# Designing a minibinder against a bacterial cupin

The binder covers a surface made mostly of loops, where a hydrophobic patch is bordered by charged side chains. This surface belongs to a bacterial cupin type-2 domain-containing protein. All structures here were modeled, and every effect on binding is a prediction rather than a measurement.

Target sequence: MLTKVNVVNEVNALGQLFVYKKIARLNEHVLSVVQVENRTLDFHVHDLSDELFYVIEGSFELETKEGLTKVNQGEFIIVPRNTPHRPVVGKLTKFLMIELEGTLNKENSGDLYED

Starting binder, 94 residues: SRELEERLKRELERRYERMFDAYLDLFEWYARRGRLATFFAPEHPLHRLYEELVREGASPEEIERRLKERIRRRFRRAFERDLRELRRRLRALQ

The predicted pose of the binder on its target:
């Protein structure tokens, strides 16, 4: 039996900011939704996975060495593996994220530099 | 097996080395432009260290050196944590 997923309903049902919810798996990739507001995340890098950020609602900027790239509603950006980056988010933005399993939600991935 | 574990360990080391090198390249890019004040998010422990070093009058070179050492240590700890998890999973397959 095939199961469809409404991405907008899934992200709108989130009760918290900054919490990733896995909504599907496609082969080794995980599709997740998250909402973020008024946050500049820490730089982080993934060596095995490219990372796709699709904007369901809102807009954000992705910061890399090349500067800031604005990504608007209905657009996506793919960050190649081995590319340090951080999302810069002002207004409430709702994302669909796609990457290899284990990339995104491993304890704030790039933030695991704790002493 | 021991051979499998060692191969997987070396692979994990190479992965962390690549990630560390990429991160450090970005850090050095910010340092060369005098922008280390914005490199770490405000709540990051290393942002606090940056502020402390500036307050103490450390040179830009000393600030960069101190922060690089802390970055290297943090990547090493992340590697060690993932290595422990790798070993745990390998034991569970026996």
């Amino acid at each position: 039996m095939l199961t469809k997923v409404n991405v907008v309903n899934e992200v709108n049902a989130l009760g918290q900011l900054f919490v990733y919810k896995k909504i599907a798996r496609l082969n080794e990739h995980v599709l997740s939704v998250v909402q973020v507001e008024n946050r500049t995340l820490d730089f982080h890098v993934h060596d095995l996975s490219d990372e796709l950020f699709y904007v369901i609602e809102g807009s954000f900027e992705l910061e890399t060495k090349e500067g800031l790239t604005k990504v608007n509603q209905g657009e996506f950006i793919i960050v190649p593996r081995n590319t340090p980056h951080r999302p810069v988010v002002g207004k409430l933005t709702k994302f669909l994220m796609i990457e290899l399993e284990g990339t995104l939600n491993k304890e704030n991935s790039g933030d695991l530099y704790e002493d | 097996s021991r051979e499998l574990e060692e191969r997987l360990k070396r692979e994990l080391e190479r992965r962390y080395e690549r990630m560390f090198d990429a991160y450090l390249d970005l850090f050095e890019w910010y340092a060369r432009r005098g922008r280390l004040a914005t490199f770490f998010a405000p709540e990051h422990p290393l942002h606090r260290l940056y502020e402390e070093l500036v307050r103490e009058g450390a040179s830009p070179e000393e600030i960069e050196r101190r922060l690089k050492e802390r970055i290297r240590r943090r990547f090493r700890r992340a590697f060690e944590r993932d290595l422990r998890e790798l070993r745990r999973r390998l034991r569970a397959l026996q």

At the start, binder helix 1 laid M19, A22, Y23 and L26 across target F43, V45 and P84. Salt bridges flanked the patch, from binder R15 and R18 to target D47 and from binder D25 to target K65. Helix 2, the following loop and helix 4 added further contacts. Each step was compared with the parent sequence, meaning the best design up to that point.

## Step 1: R74Y

As a result of R74Y, predicted affinity was neither gained nor lost. In helix 4, the arginine had formed a salt bridge with target D115 and a hydrogen bond to the backbone of target Y113. Tyrosine instead rested against target L112 and Y113, apparently an even trade of polar contacts for packing. The parent sequence was kept.

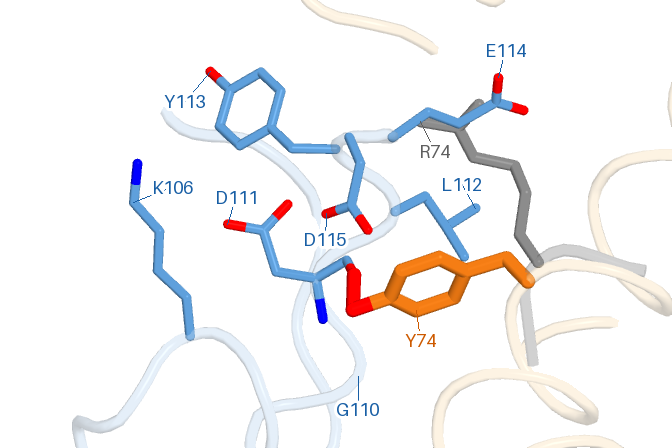
R74Y near target L112, Y113 and D115, with the old side chain in gray, the new one in orange and target residues in blue. Each close-up shows one of several predicted models, with close polar atoms joined by dashes; only those that persist from model to model count as bonds in the text.

## Step 2: E43R + E85R

With E43R + E85R in place, the target was predicted to be engaged better than by the parent sequence. Binder loop residue R43 lay against target R39 despite their like charges, R85 in helix 4 made no lasting contact, and binder A41 gained packing against target D42. These contacts do not readily explain the gain. Both substitutions were carried forward.

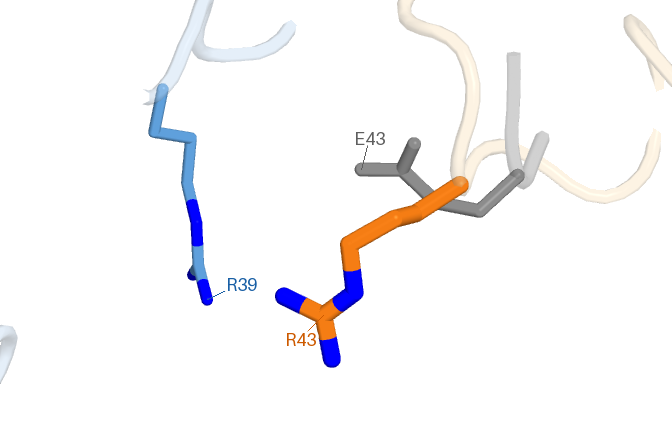
E43R beside target R39.

## Step 3: M19Y + T38D + A41N

Applied to this binder, M19Y + T38D + A41N was predicted to be highly detrimental to binding. Binder M19 had covered target V45 and D47, T38 had made a backbone hydrogen bond with target R86, and A41 had touched target D42. The variant could not be placed reliably on the target, so the cause remained unclear. It was dropped.

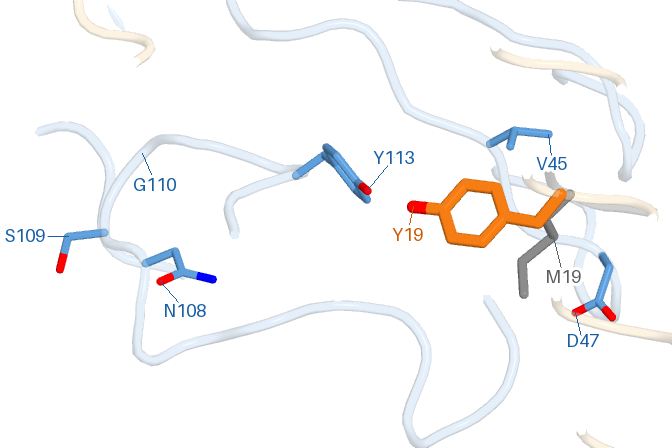
M19Y with target V45, D47 and Y113.

## Step 4: A41T

The thing to know about A41T is that it strengthened the modeled interaction. Alanine in this binder loop had simply packed against target D42. Threonine touched target T40 as well, and formed both backbone and side-chain hydrogen bonds with D42. Its compact, hydroxyl-bearing side chain probably suited the nearby carboxylate. A41T joined the parent sequence.

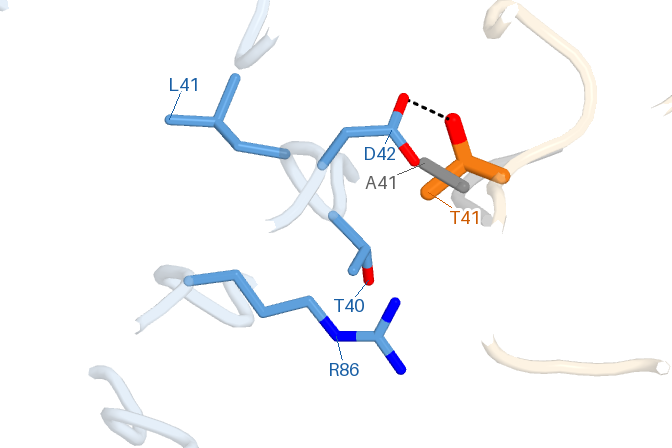
A41T beside target T40, L41 and D42.

## Step 5: R15V + F39W + H44N

Introducing R15V + F39W + H44N sharply lowered predicted binding. In helix 1, V15 still touched target D47 and L48 but could not form the arginine's salt bridge. Binder W39 preserved the contacts with target F43 and R86, while the loop substitution H44N exchanged a hydrogen bond to target D111 for packing against target Y113. The lost polar contacts may have mattered, but no substitution was isolated, and none was kept.

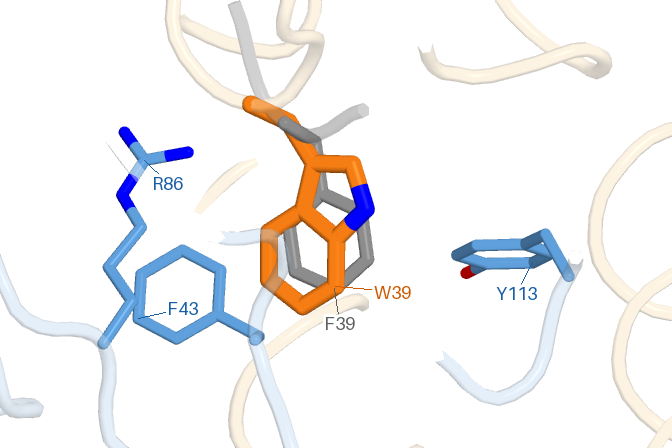
F39W with target F43, R86 and Y113.

## Step 6: R77K

R77K brought neither a gain nor a loss in computed affinity. Neither side chain at this helix 4 position held a stable contact with the target, and the positive charge was conserved, which likely explains the result. R77 stayed.

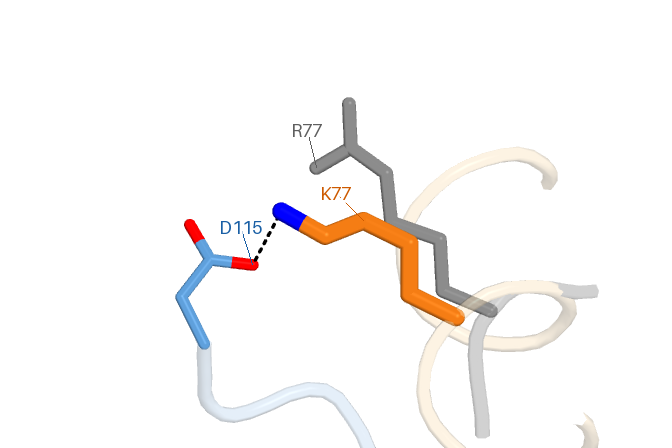
R77K shown with target D115.

## Step 7: R74P + F75Y

With R74P + F75Y in place, the modeled binder engaged the target about as well as the parent sequence did. Position 74 gave up a salt bridge, by now with target D111, to pack against target L112 and Y113. Binder F75 had only grazed target V45, whereas Y75 met target L112. Proline usually disrupts helices, so its tolerance suggested that this part of helix 4 was undemanding. The pair was not retained.

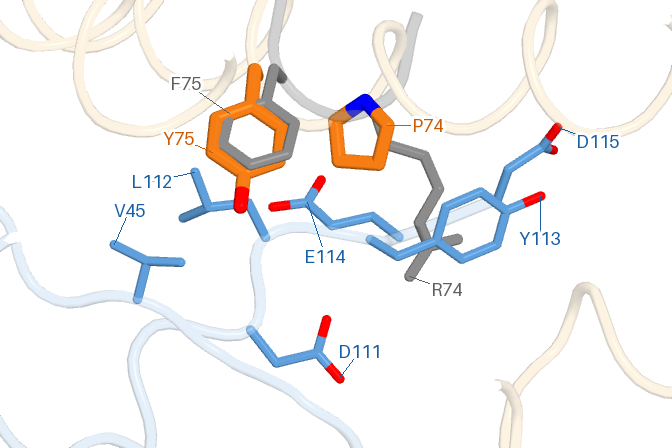
R74P + F75Y near target V45, D111, L112 and Y113.

## Step 8: R15S + F40M + A78L

R15S + F40M + A78L was predicted to be detrimental to binding. Serine at binder position 15 replaced the salt bridge to target D47 with a hydrogen bond and no longer reached target L48. Binder positions 40 and 78 lost only marginal contacts. As in step 5, removing R15 accompanied a decline, suggesting a role for its length and charge without proving one. The parent sequence stood.

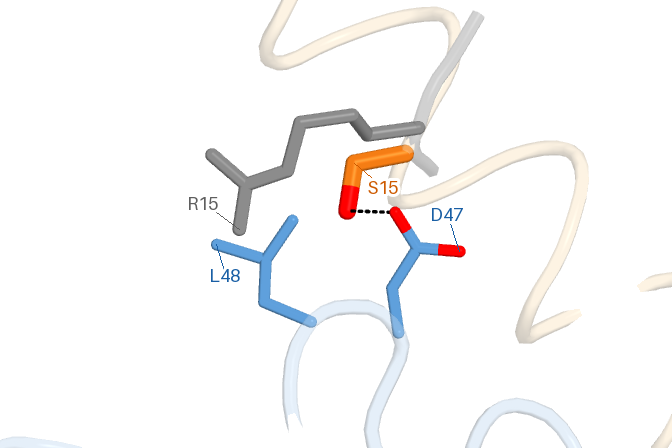
R15S beside target D47 and L48.

## Step 9: Y16R + T38E + D82E

The main point about Y16R + T38E + D82E is that it strengthened the predicted interaction. Two binder positions that had lacked steady contacts became involved: R16 in helix 1 formed a salt bridge with target D47, and E82 in helix 4 reached target N108. Binder E38 kept the backbone hydrogen bond with target R86.

The binder also shifted, its M19 gaining a backbone hydrogen bond with target N82 and its Y23 meeting target V45. Extra positive charge near the acidic D47 plausibly helped, though the credit could not be divided. All three substitutions were carried forward.

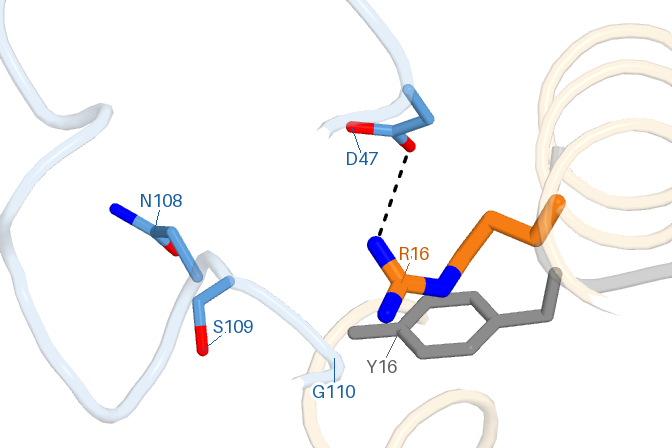
Y16R with target D47, N108, S109 and G110.

## Step 10: W29F

Introducing W29F left predicted binding intact. Both rings at this helix 1 position lay against target K65, so the smaller one seemed sufficient to cover the lysine's hydrocarbon stem. W29 was kept.

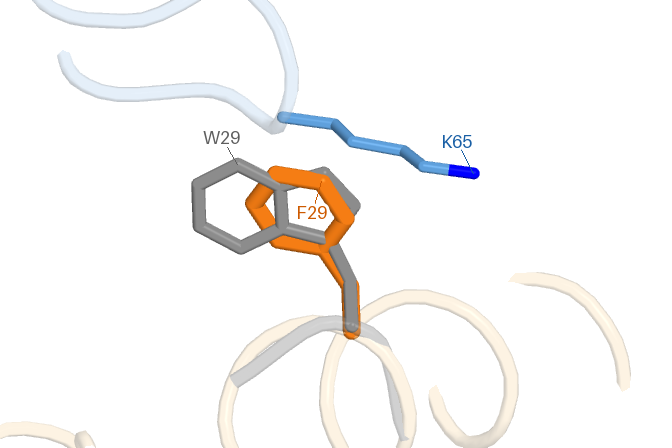
W29F beside target K65.

## Step 11: Y23F + R74E

As a result of Y23F + R74E, expected affinity was essentially unchanged. Binder F23 stayed on target F43 and V45 and exchanged target L112 for P84, suggesting that the ring mattered more than the hydroxyl. Binder E74 still touched target L112 but lost the hydrogen bond to its backbone. Neither substitution was adopted.

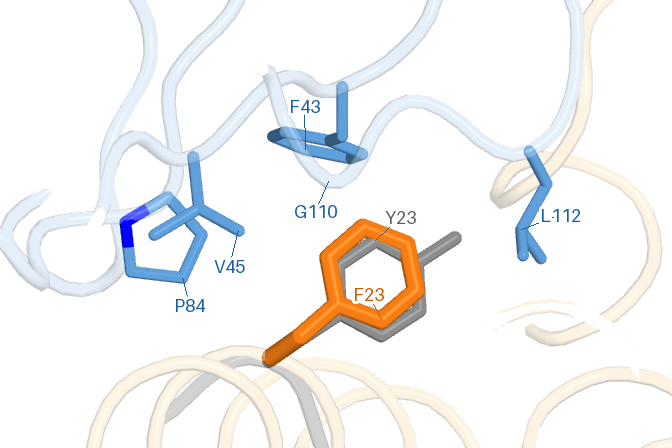
Y23F among target F43, V45, P84 and L112.

## Step 12: R43S + H44I

With R43S + H44I in place, modeled engagement was far worse than for the parent sequence. In the binder loop, S43 scarcely reached target R39, and I44 kept target D42 and Y113 but lost L112. Nearby, binder T41 lost its backbone hydrogen bond with target D42, so the pair may have disturbed how the loop was seated. Both were discarded.

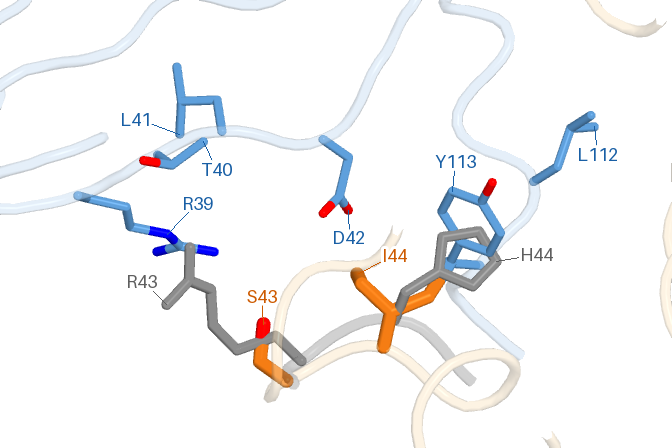
R43S + H44I near target R39, D42, L112 and Y113.

## Step 13: R74F

Applied to this binder, R74F was predicted to be neutral for binding. Phenylalanine packed against target L112 and E114, giving up the arginine's hydrogen bond to the L112 backbone. As in step 1, an aromatic ring seemed an adequate replacement. R74 remained.

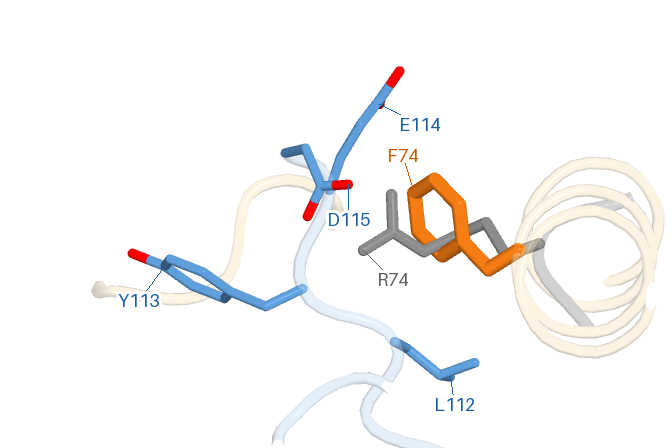
R74F with target L112, Y113 and E114.

## Step 14: R16F + T41K

The finding for R16F + T41K was a greatly weakened predicted interaction. Binder F16 could not sustain the salt bridge to target D47. Binder K41 kept the backbone hydrogen bond with target D42 but lost the side-chain one, along with the contact to target T40, and the binder shifted. Either substitution could have been responsible, and neither was kept.

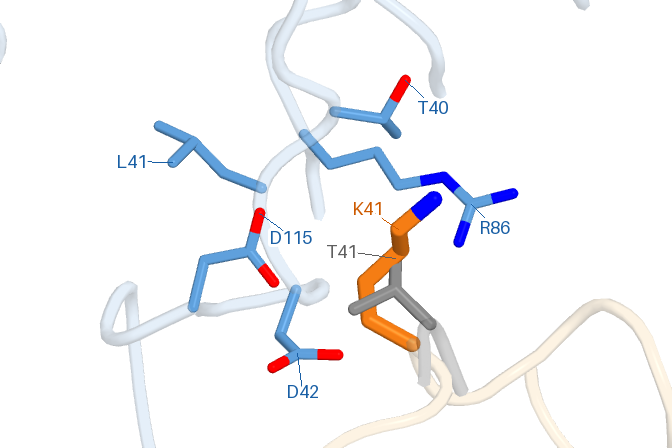
T41K near target T40, D42 and R86.

## Step 15: W29M + R43E

Introducing W29M + R43E left computed binding about where it was. Binder M29 still covered target K65, while the restored E43 made no persistent contact. Unless the two effects offset each other, R43 was dispensable in this background, which points toward H44I as the likelier problem in step 12. The parent sequence was unchanged.

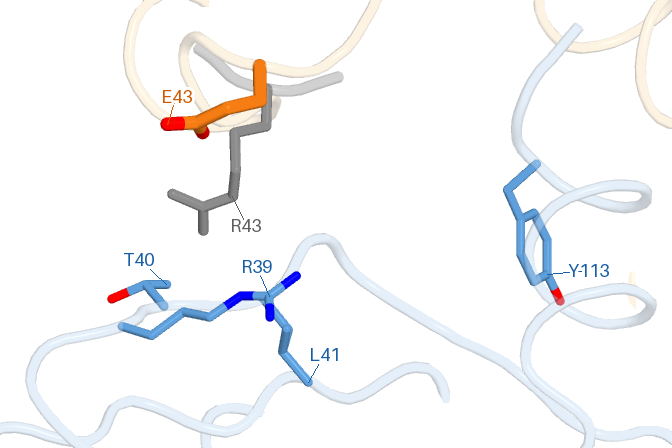
R43E with target R39, T40 and L41.

## Step 16: F39L + R43E

As a result of F39L + R43E, predicted affinity fell. Binder E43 again left target R39, while L39 in helix 2 kept its contact with target F43 and its backbone hydrogen bond with target R86. Because R43E had been tolerated in step 15, F39L was the likelier cause, perhaps because leucine fits against an aromatic ring less well than phenylalanine does. The pair was dropped.

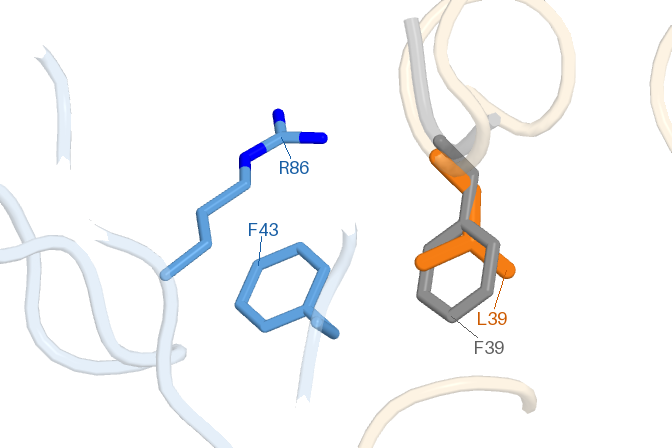
F39L beside target F43 and R86.

## Step 17: A22R + T41H + R74H

With A22R + T41H + R74H in place, the target was predicted to be engaged far worse than by the parent sequence. Binder R22 put a long, charged side chain against target N82 and P84, where alanine had touched only the proline. Binder H41 hydrogen-bonded to target R39 but lost threonine's packing and its side-chain bond to target D42. Binder H74 kept only packing against target L112. Given the earlier tolerance at position 74, the other two substitutions were more suspect. None was retained.

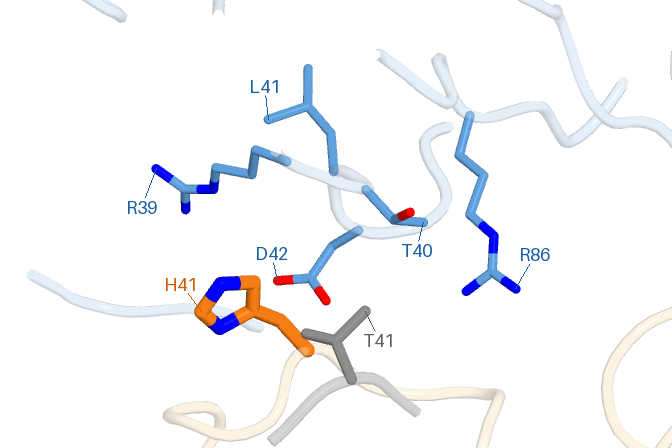
T41H near target R39, T40 and D42.

## The best design

The best design came from step 9 and carried Y16R + T38E + A41T + E43R + D82E + E85R. It was predicted to bind far better than the starting binder, with a confidently modeled interface. In that model, binder R85, which had no steady partner when introduced, formed a salt bridge with target E107 and a hydrogen bond with target N108.

Final sequence: SRELEERLKRELERRRERMFDAYLDLFEWYARRGRLAEFFTPRHPLHRLYEELVREGASPEEIERRLKERIRRRFRRAFERELRRLRRRLRALQ

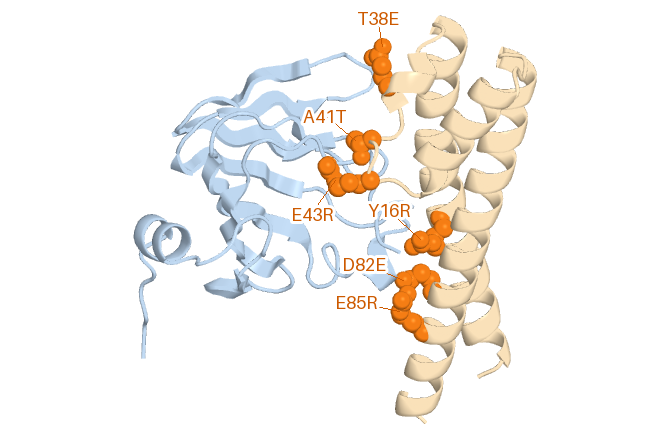
The final complex, with the target in pale blue, the binder in pale orange and the side chains that differ from the start as orange spheres.

## What this target wants from a binder

The predictions favor a hydrophobic face over target F43, V45 and P84, supplied here by binder M19, A22, Y23, L26 and F39. Either tyrosine or phenylalanine served at position 23, while phenylalanine looked preferable to leucine at 39. Around that face, they favor arginines at binder positions 15 and 16 to pair with target D47, and probably histidine at 44. The clearest single preference is threonine at binder position 41, hydrogen-bonded to target D42.

Binder positions 29, 74 and 77 tolerated substitution without improving. The models argue against removing the arginines that pair with target D47, replacing binder H44, putting larger residues than threonine at 41, or enlarging positions 19 and 22, although each of these warnings rests on substitutions made in combination.